Biochemist: The target is a mechanosensitive ion channel family protein from Paraburkholderia.

Target sequence: MINYSSGGTQRIEVEVELAERKDVDAAIGELKKLIADDPRVLSGATLAPVVTVAGYPDDGGATLRIAAWVRTPDVPLAGGDLQAHAQAALEQAGCPVAA

Starting binder: SHIRAVIKNPALMREYARGYYKYFKKWIKTSGASKKQIKKFKRNQSKSANRNKKAVVRAIKKHSSKKDAKKKIKVVRKILKKFSKKMLALALAA

Modelled complex:
Amino acid sequence: MINYSSGGTQRIEVEVELAERKDVDAAIGELKKLIADDPRVLSGATLAPVVTVAGYPDDGGATLRIAAWVRTPDVPLAGGDLQAHAQAALEQAGCPVAA
Amino acid sequence: SHIRAVIKNPALMREYARGYYKYFKKWIKTSGASKKQIKKFKRNQSKSANRNKKAVVRAIKKHSSKKDAKKKIKVVRKILKKFSKKMLALALAA
């Protein structure tokens, strides 16, 4: 008998700063693809991950936020990996990340 | 995957490192983690980073000429050395 309920789940948030506002739509698409491919991100009907625009700072860029659910033991390593992969994926896609 | 992207452009390892540093720095400030927990996280992060470095180096060697592989591995190692130094400094300051 495997106990599937132990460990719990936690919501994590990862923010990425885009250098240019014009890239927001493309960046959201790339982040959704990244999330869909991450095996630690839960995707049940009530725990769906989201990508939103968190803000438009004065420097002309945009702040994107990923909110996702992972199993508690996977925090903070899953959060760190997701942050790192998001930044690399956006640079790869031609959506430069602010310094 | 990210390994294929890094094979084509090793400088992308810089964005990976910057992202992980950003998250770790935030986690230290906001999580209420003890000194012992930060040390454990840094140790686990170091193990993960070493495995990723080995995988990237192996993939570069497999998919590049000897001359190109040398150049790409040098870039990757330089980036990860700087990152490791920054992560250690951050953990010690906490």

Structural biologist: All structures and binding effects here are computed rather than measured, so they could be mistaken.

Biochemist: Is Y16E in the binder bad news for binding?

Structural biologist: Yes, predicted binding suffers badly. Tyr16, in the binder's second helix, rests against the target's Ala84 and His85, and with glutamate no reliable complex emerges. That helical surface probably suits a broad ring better than a charge that is costly to bury.

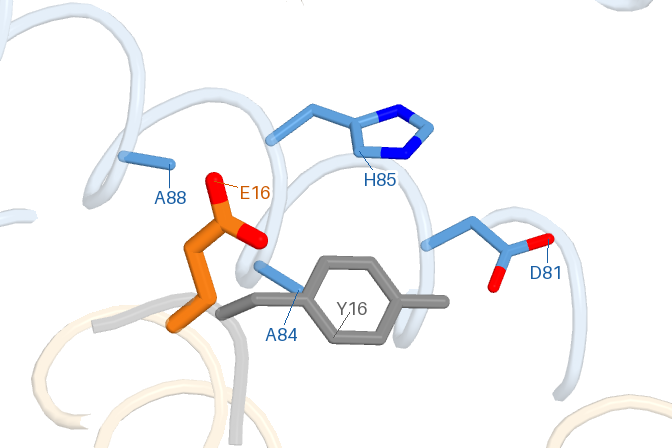
Y16E near the target's Asp81, Ala84, His85 and Ala88, with the old side chain gray, the new one orange and target residues blue. These views use one predicted model apiece and draw its polar contacts as dashes; the text goes by what most predictions agree on, which may be fewer bonds.

Biochemist: Rate L12S: helps, hurts, or neutral?

Structural biologist: It is predicted to hurt. Leu12, in the same binder helix, lies against the target's Gln92, while the serine variant has no dependable placement. Serine is probably too small and polar to replace that packing.

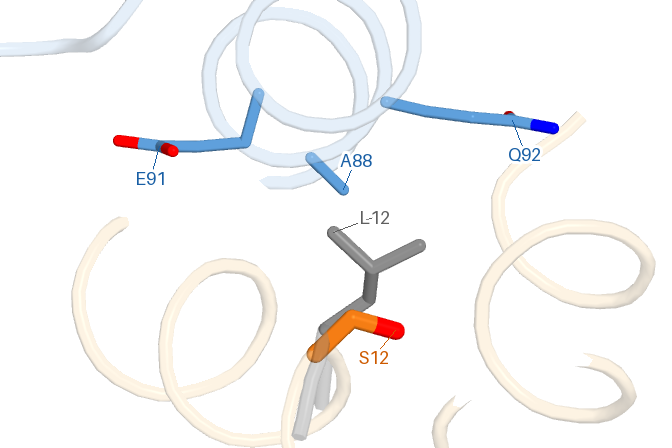
L12S beside the target's Ala88, Glu91 and Gln92.

Biochemist: What happens when the binder carries G19R?

Structural biologist: Binding probably deteriorates sharply. The binder's Gly19 just grazes the target's Gln83, Ala84 and Gln87, and arginine leaves the docking uncertain. The helices may approach too closely here to admit a long side chain.

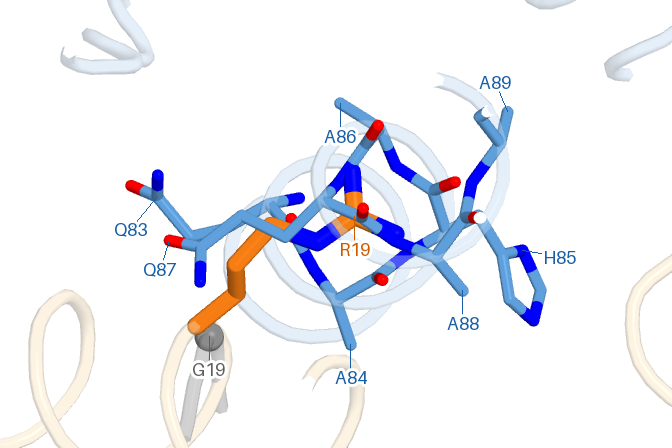
G19R with the target's Gln83, Ala84, Gln87 and their neighbors.

Biochemist: Does E15G spell trouble?

Structural biologist: Yes, predicted binding falls steeply. The binder's Glu15 packs against the target's Ala88 and Glu91, despite sharing the latter's charge. Glycine removes that repulsion, yet gives no convincing complex, perhaps because it loosens the binding helix.

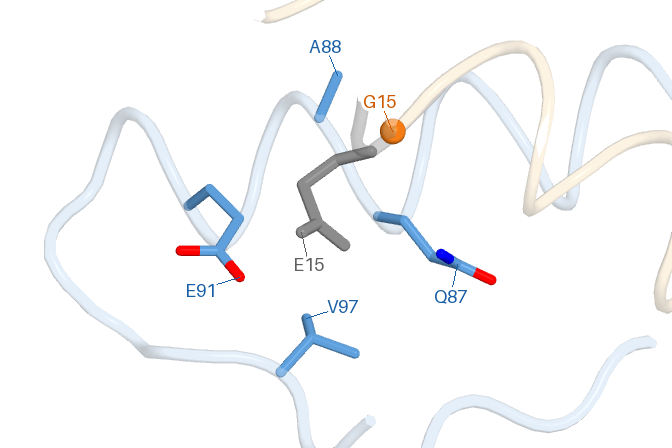
E15G facing the target's Gln87, Ala88, Glu91 and Val97.

Biochemist: How would you rate F41K?

Structural biologist: It hurts considerably in the prediction. Phe41, in the binder's third helix, covers Pro76 and Leu77 in a target loop. With lysine the binding arrangement is unresolved, plausibly because a charge suits that greasy patch poorly.

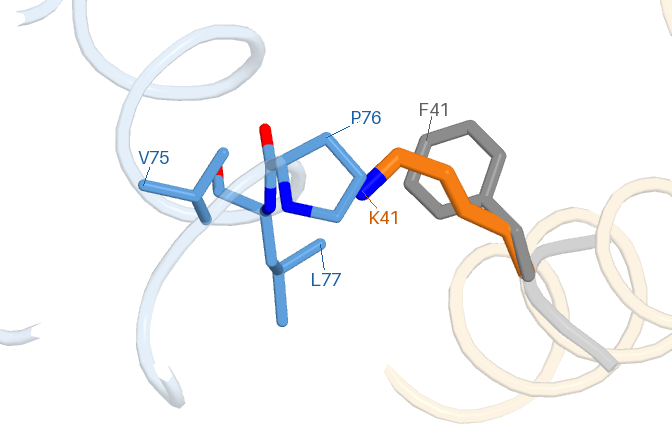
F41K next to the target's Val75, Pro76 and Leu77.

Biochemist: What does G19I do to binding?

Structural biologist: It probably weakens greatly. Glycine's light touch on the target's Gln83, Ala84 and Gln87 again gives way to an uncertain complex. Since both charged and hydrophobic replacements fare poorly, lack of room is the likely problem.

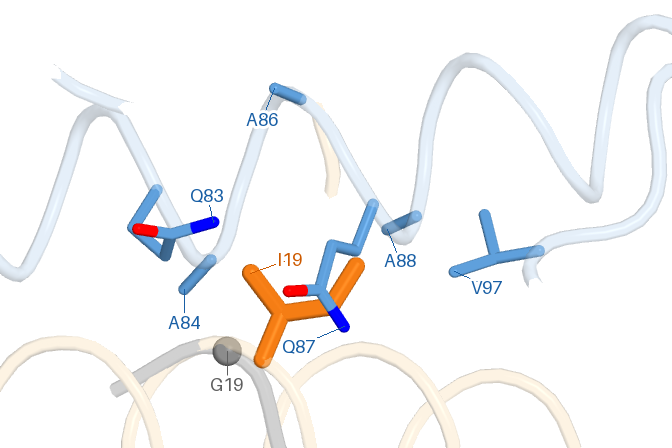
G19I with the target's Gln83, Ala84, Gln87 and nearby residues.

Biochemist: Is E15A bad news?

Structural biologist: No, the prediction is about neutral, so the parent sequence stays. Alanine only brushes the target's Gln87, Ala88 and Glu91, and the binder's Lys26 loses its hydrogen bond to the target's Glu13 backbone. Relief from charge repulsion may offset those losses, and alanine, unlike glycine, supports a helix well.

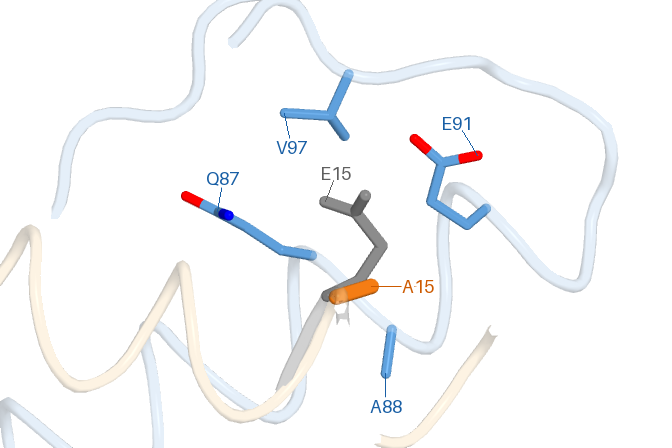
E15A opposite the target's Gln87, Ala88, Glu91 and Val97.

Biochemist: E15Q together with A55R: helps, hurts, or neutral?

Structural biologist: The pair is predicted to help greatly, and becomes the parent sequence. The binder's Gln15 hydrogen-bonds to the target's Gln87 and nestles against it, Ala88, Glu91 and Val97. Glutamine keeps glutamate's reach without its charge. Position 55, in the binder's third helix, makes no lasting target contact before or after. The contacts point to Gln15, but neither mutation is tested alone.

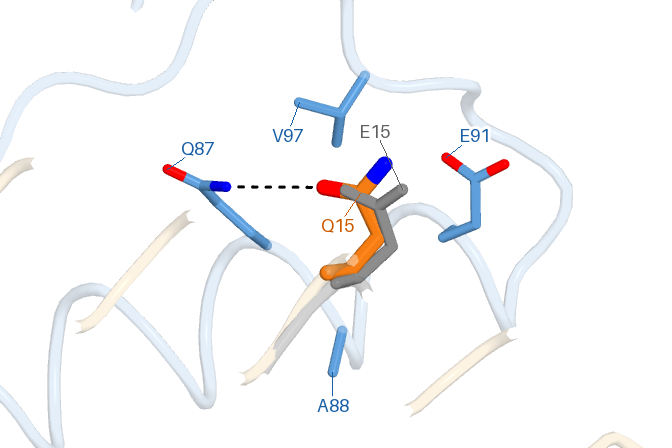
E15Q among the target's Gln87, Ala88, Glu91 and Val97.

Biochemist: What happens with K22L?

Structural biologist: Binding probably stays level, and the mutation is not kept. The binder's Lys22 leans on the target's Gln83 and hydrogen-bonds to the backbone of the target's Glu15, whereas leucine merely skims Gln83 and Gln87. The binder's Phe41 also slips off the target's Leu77. New hydrogen bonds from the binder's Arg18 to the backbone of the target's Ala98 and Ala99 may compensate.

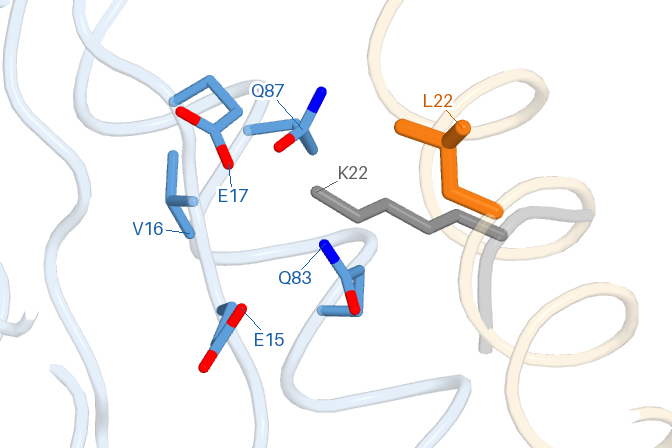
K22L near the target's Glu15, Glu17, Gln83 and Gln87.

Biochemist: Are Q15N and Y23W together bad news?

Structural biologist: Yes, expected binding drops heavily, with no trustworthy docking. Asparagine may be too short to reproduce Gln15's bond to the target's Gln87. The binder's Tyr23 fits among the target's Val14, Pro76, Gly79, Gly80 and Gln83, where tryptophan may be too bulky. Either mutation could be responsible.

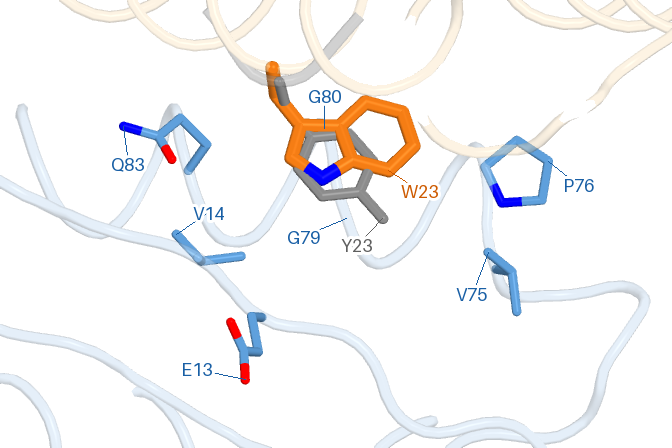
Y23W amid the target's Val14, Pro76, Gly79, Gly80 and Gln83.

Biochemist: Your rating for Y16W with R18Y?

Structural biologist: They are predicted to hurt badly, leaving the binder without a clear placement. In the parent sequence, Tyr16 lies across the target's Ala84, His85 and Ala88, while Arg18 hardly reaches the target's Gln87. A larger ring might disturb Tyr16's fit, but this step cannot separate the two effects.

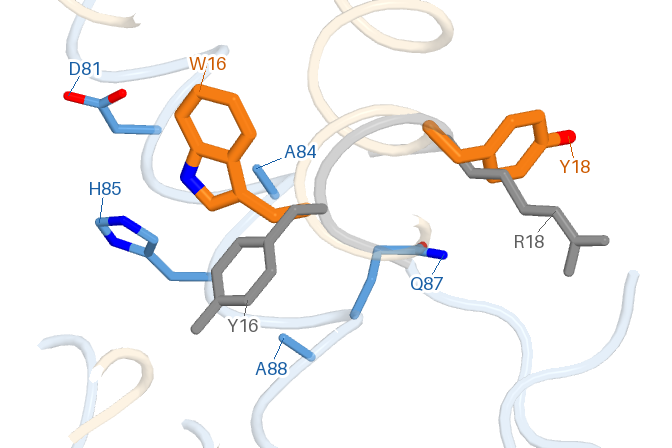
Y16W and R18Y with the target's Asp81, Ala84, His85, Gln87 and Ala88.

Biochemist: What becomes of binding with Q15R?

Structural biologist: It probably deteriorates severely. A positive charge near the target's Glu91 looks attractive, yet no credible complex forms. Arginine may be too large for the space glutamine occupies between the target's Gln87, Ala88, Glu91 and Val97.

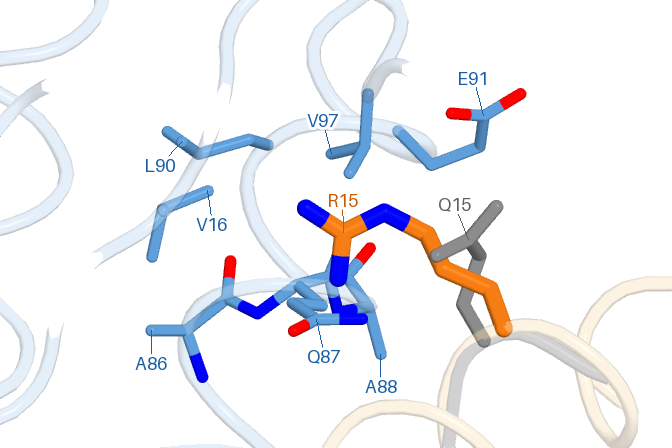
Q15R beside the target's Gln87, Ala88, Glu91 and Val97.

Biochemist: Does binding suffer with L12F plus K26V?

Structural biologist: Yes, greatly in the prediction, and the docking becomes doubtful. The binder's Leu12 now sits against the target's Ala88, Glu91 and Gln92, where a rigid ring may fit poorly. Valine's side chain cannot make Lys26's hydrogen bond to the target's Glu13 backbone, and it favors helices less. The blame cannot be divided.

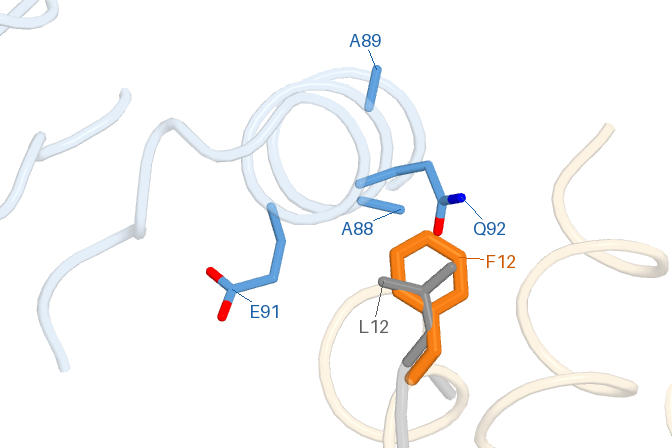
L12F against the target's Ala88, Glu91 and Gln92.

Biochemist: Does K22N help, hurt, or neither?

Structural biologist: It is expected to hurt. Asparagine hydrogen-bonds to the target's Gln87, giving up lysine's contacts with the target's Gln83 and Glu15 backbone. Leucine also gives up that backbone bond at little apparent cost, so asparagine's weaker preference for helices may be the difference.

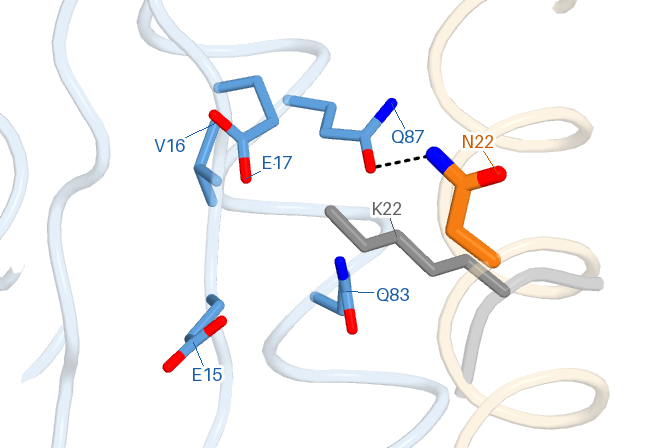
K22N near the target's Glu15, Glu17, Gln83 and Gln87.

Biochemist: What happens when the binder carries L80F?

Structural biologist: Binding probably improves, and this becomes the parent sequence. Neither side chain, in the binder's fourth helix, keeps contact with the target, but the interface shifts. The binder's Lys26 gains a salt bridge to the target's Glu15, its Gln15 backbone bonds to the target's Gln87, and its Gln45 bonds to the target's Pro76 backbone. Meanwhile, the binder's Lys22 and Lys26 lose their bonds to the target's strand backbone, and its Trp27 leaves the target's Pro76. Repacking within the binder might cause this.

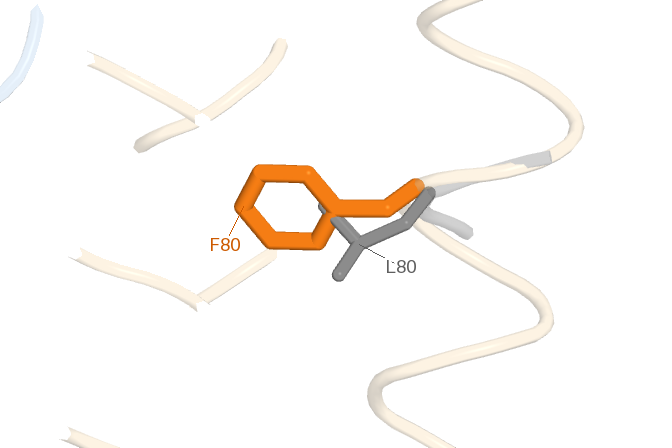
L80F, with no target residue close enough to be drawn.

Biochemist: Is K47R bad news?

Structural biologist: No, good news: predicted binding rises, and the mutation is kept. Neither lysine nor arginine at this spot in the binder's third helix holds a contact with the target, so the contacts do not explain the gain.

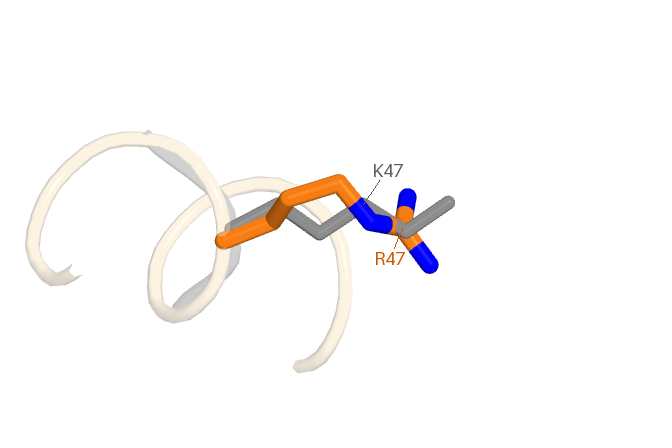
K47R, with no target residue near enough to show.

Biochemist: Which design comes out best overall?

Structural biologist: The one carrying E15Q, K47R, A55R and L80F. Its interface is modelled with confidence, and its predicted binding is far better than the starting binder's.

Final binder: SHIRAVIKNPALMRQYARGYYKYFKKWIKTSGASKKQIKKFKRNQSRSANRNKKRVVRAIKKHSSKKDAKKKIKVVRKIFKKFSKKMLALALAA

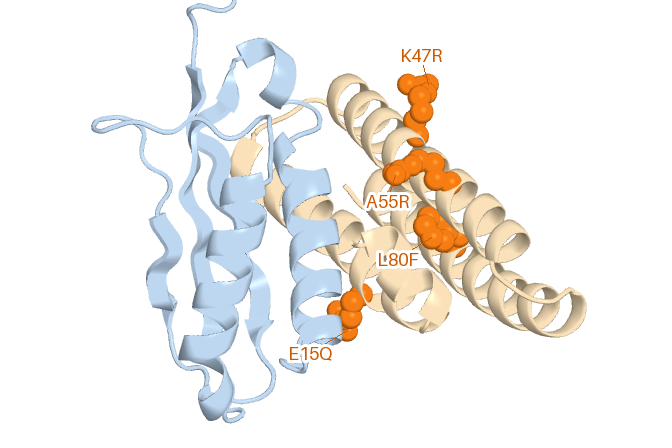
The final complex, with the target pale blue, the binder pale orange and side chains that differ from the start as orange spheres.

Biochemist: What does this target want from a binder?

Structural biologist: The predictions favor a binder helix laid closely along the target's helix from Gly79 to Gln92. They favor leucine at binder position 12 against the target's Glu91 and Gln92, neutral glutamine at 15 bonding to Gln87, and glycine at 19, where room seems scarce. The binder's Tyr16 covers the target's Ala84 and His85, and its Tyr23 covers Val14, Gly79, Gly80 and Gln83. Its Tyr20, never varied, hydrogen-bonds to the target's Asp81.

Around the edge, the binder's Lys26 pairs with the target's Glu13 and Glu15, while position 22 accepts lysine or leucine better than asparagine. Phenylalanine is favored over lysine at 41, although its loop contact does not persist in the final model. Away from the interface, Phe80 and Arg47 are favored for less clear reasons.

The predictions argue against serine at 12, glycine or arginine at 15, glutamate at 16 and bulk at 19. Larger rings at 12, 16 and 23 also look risky, though each is tested only alongside another mutation.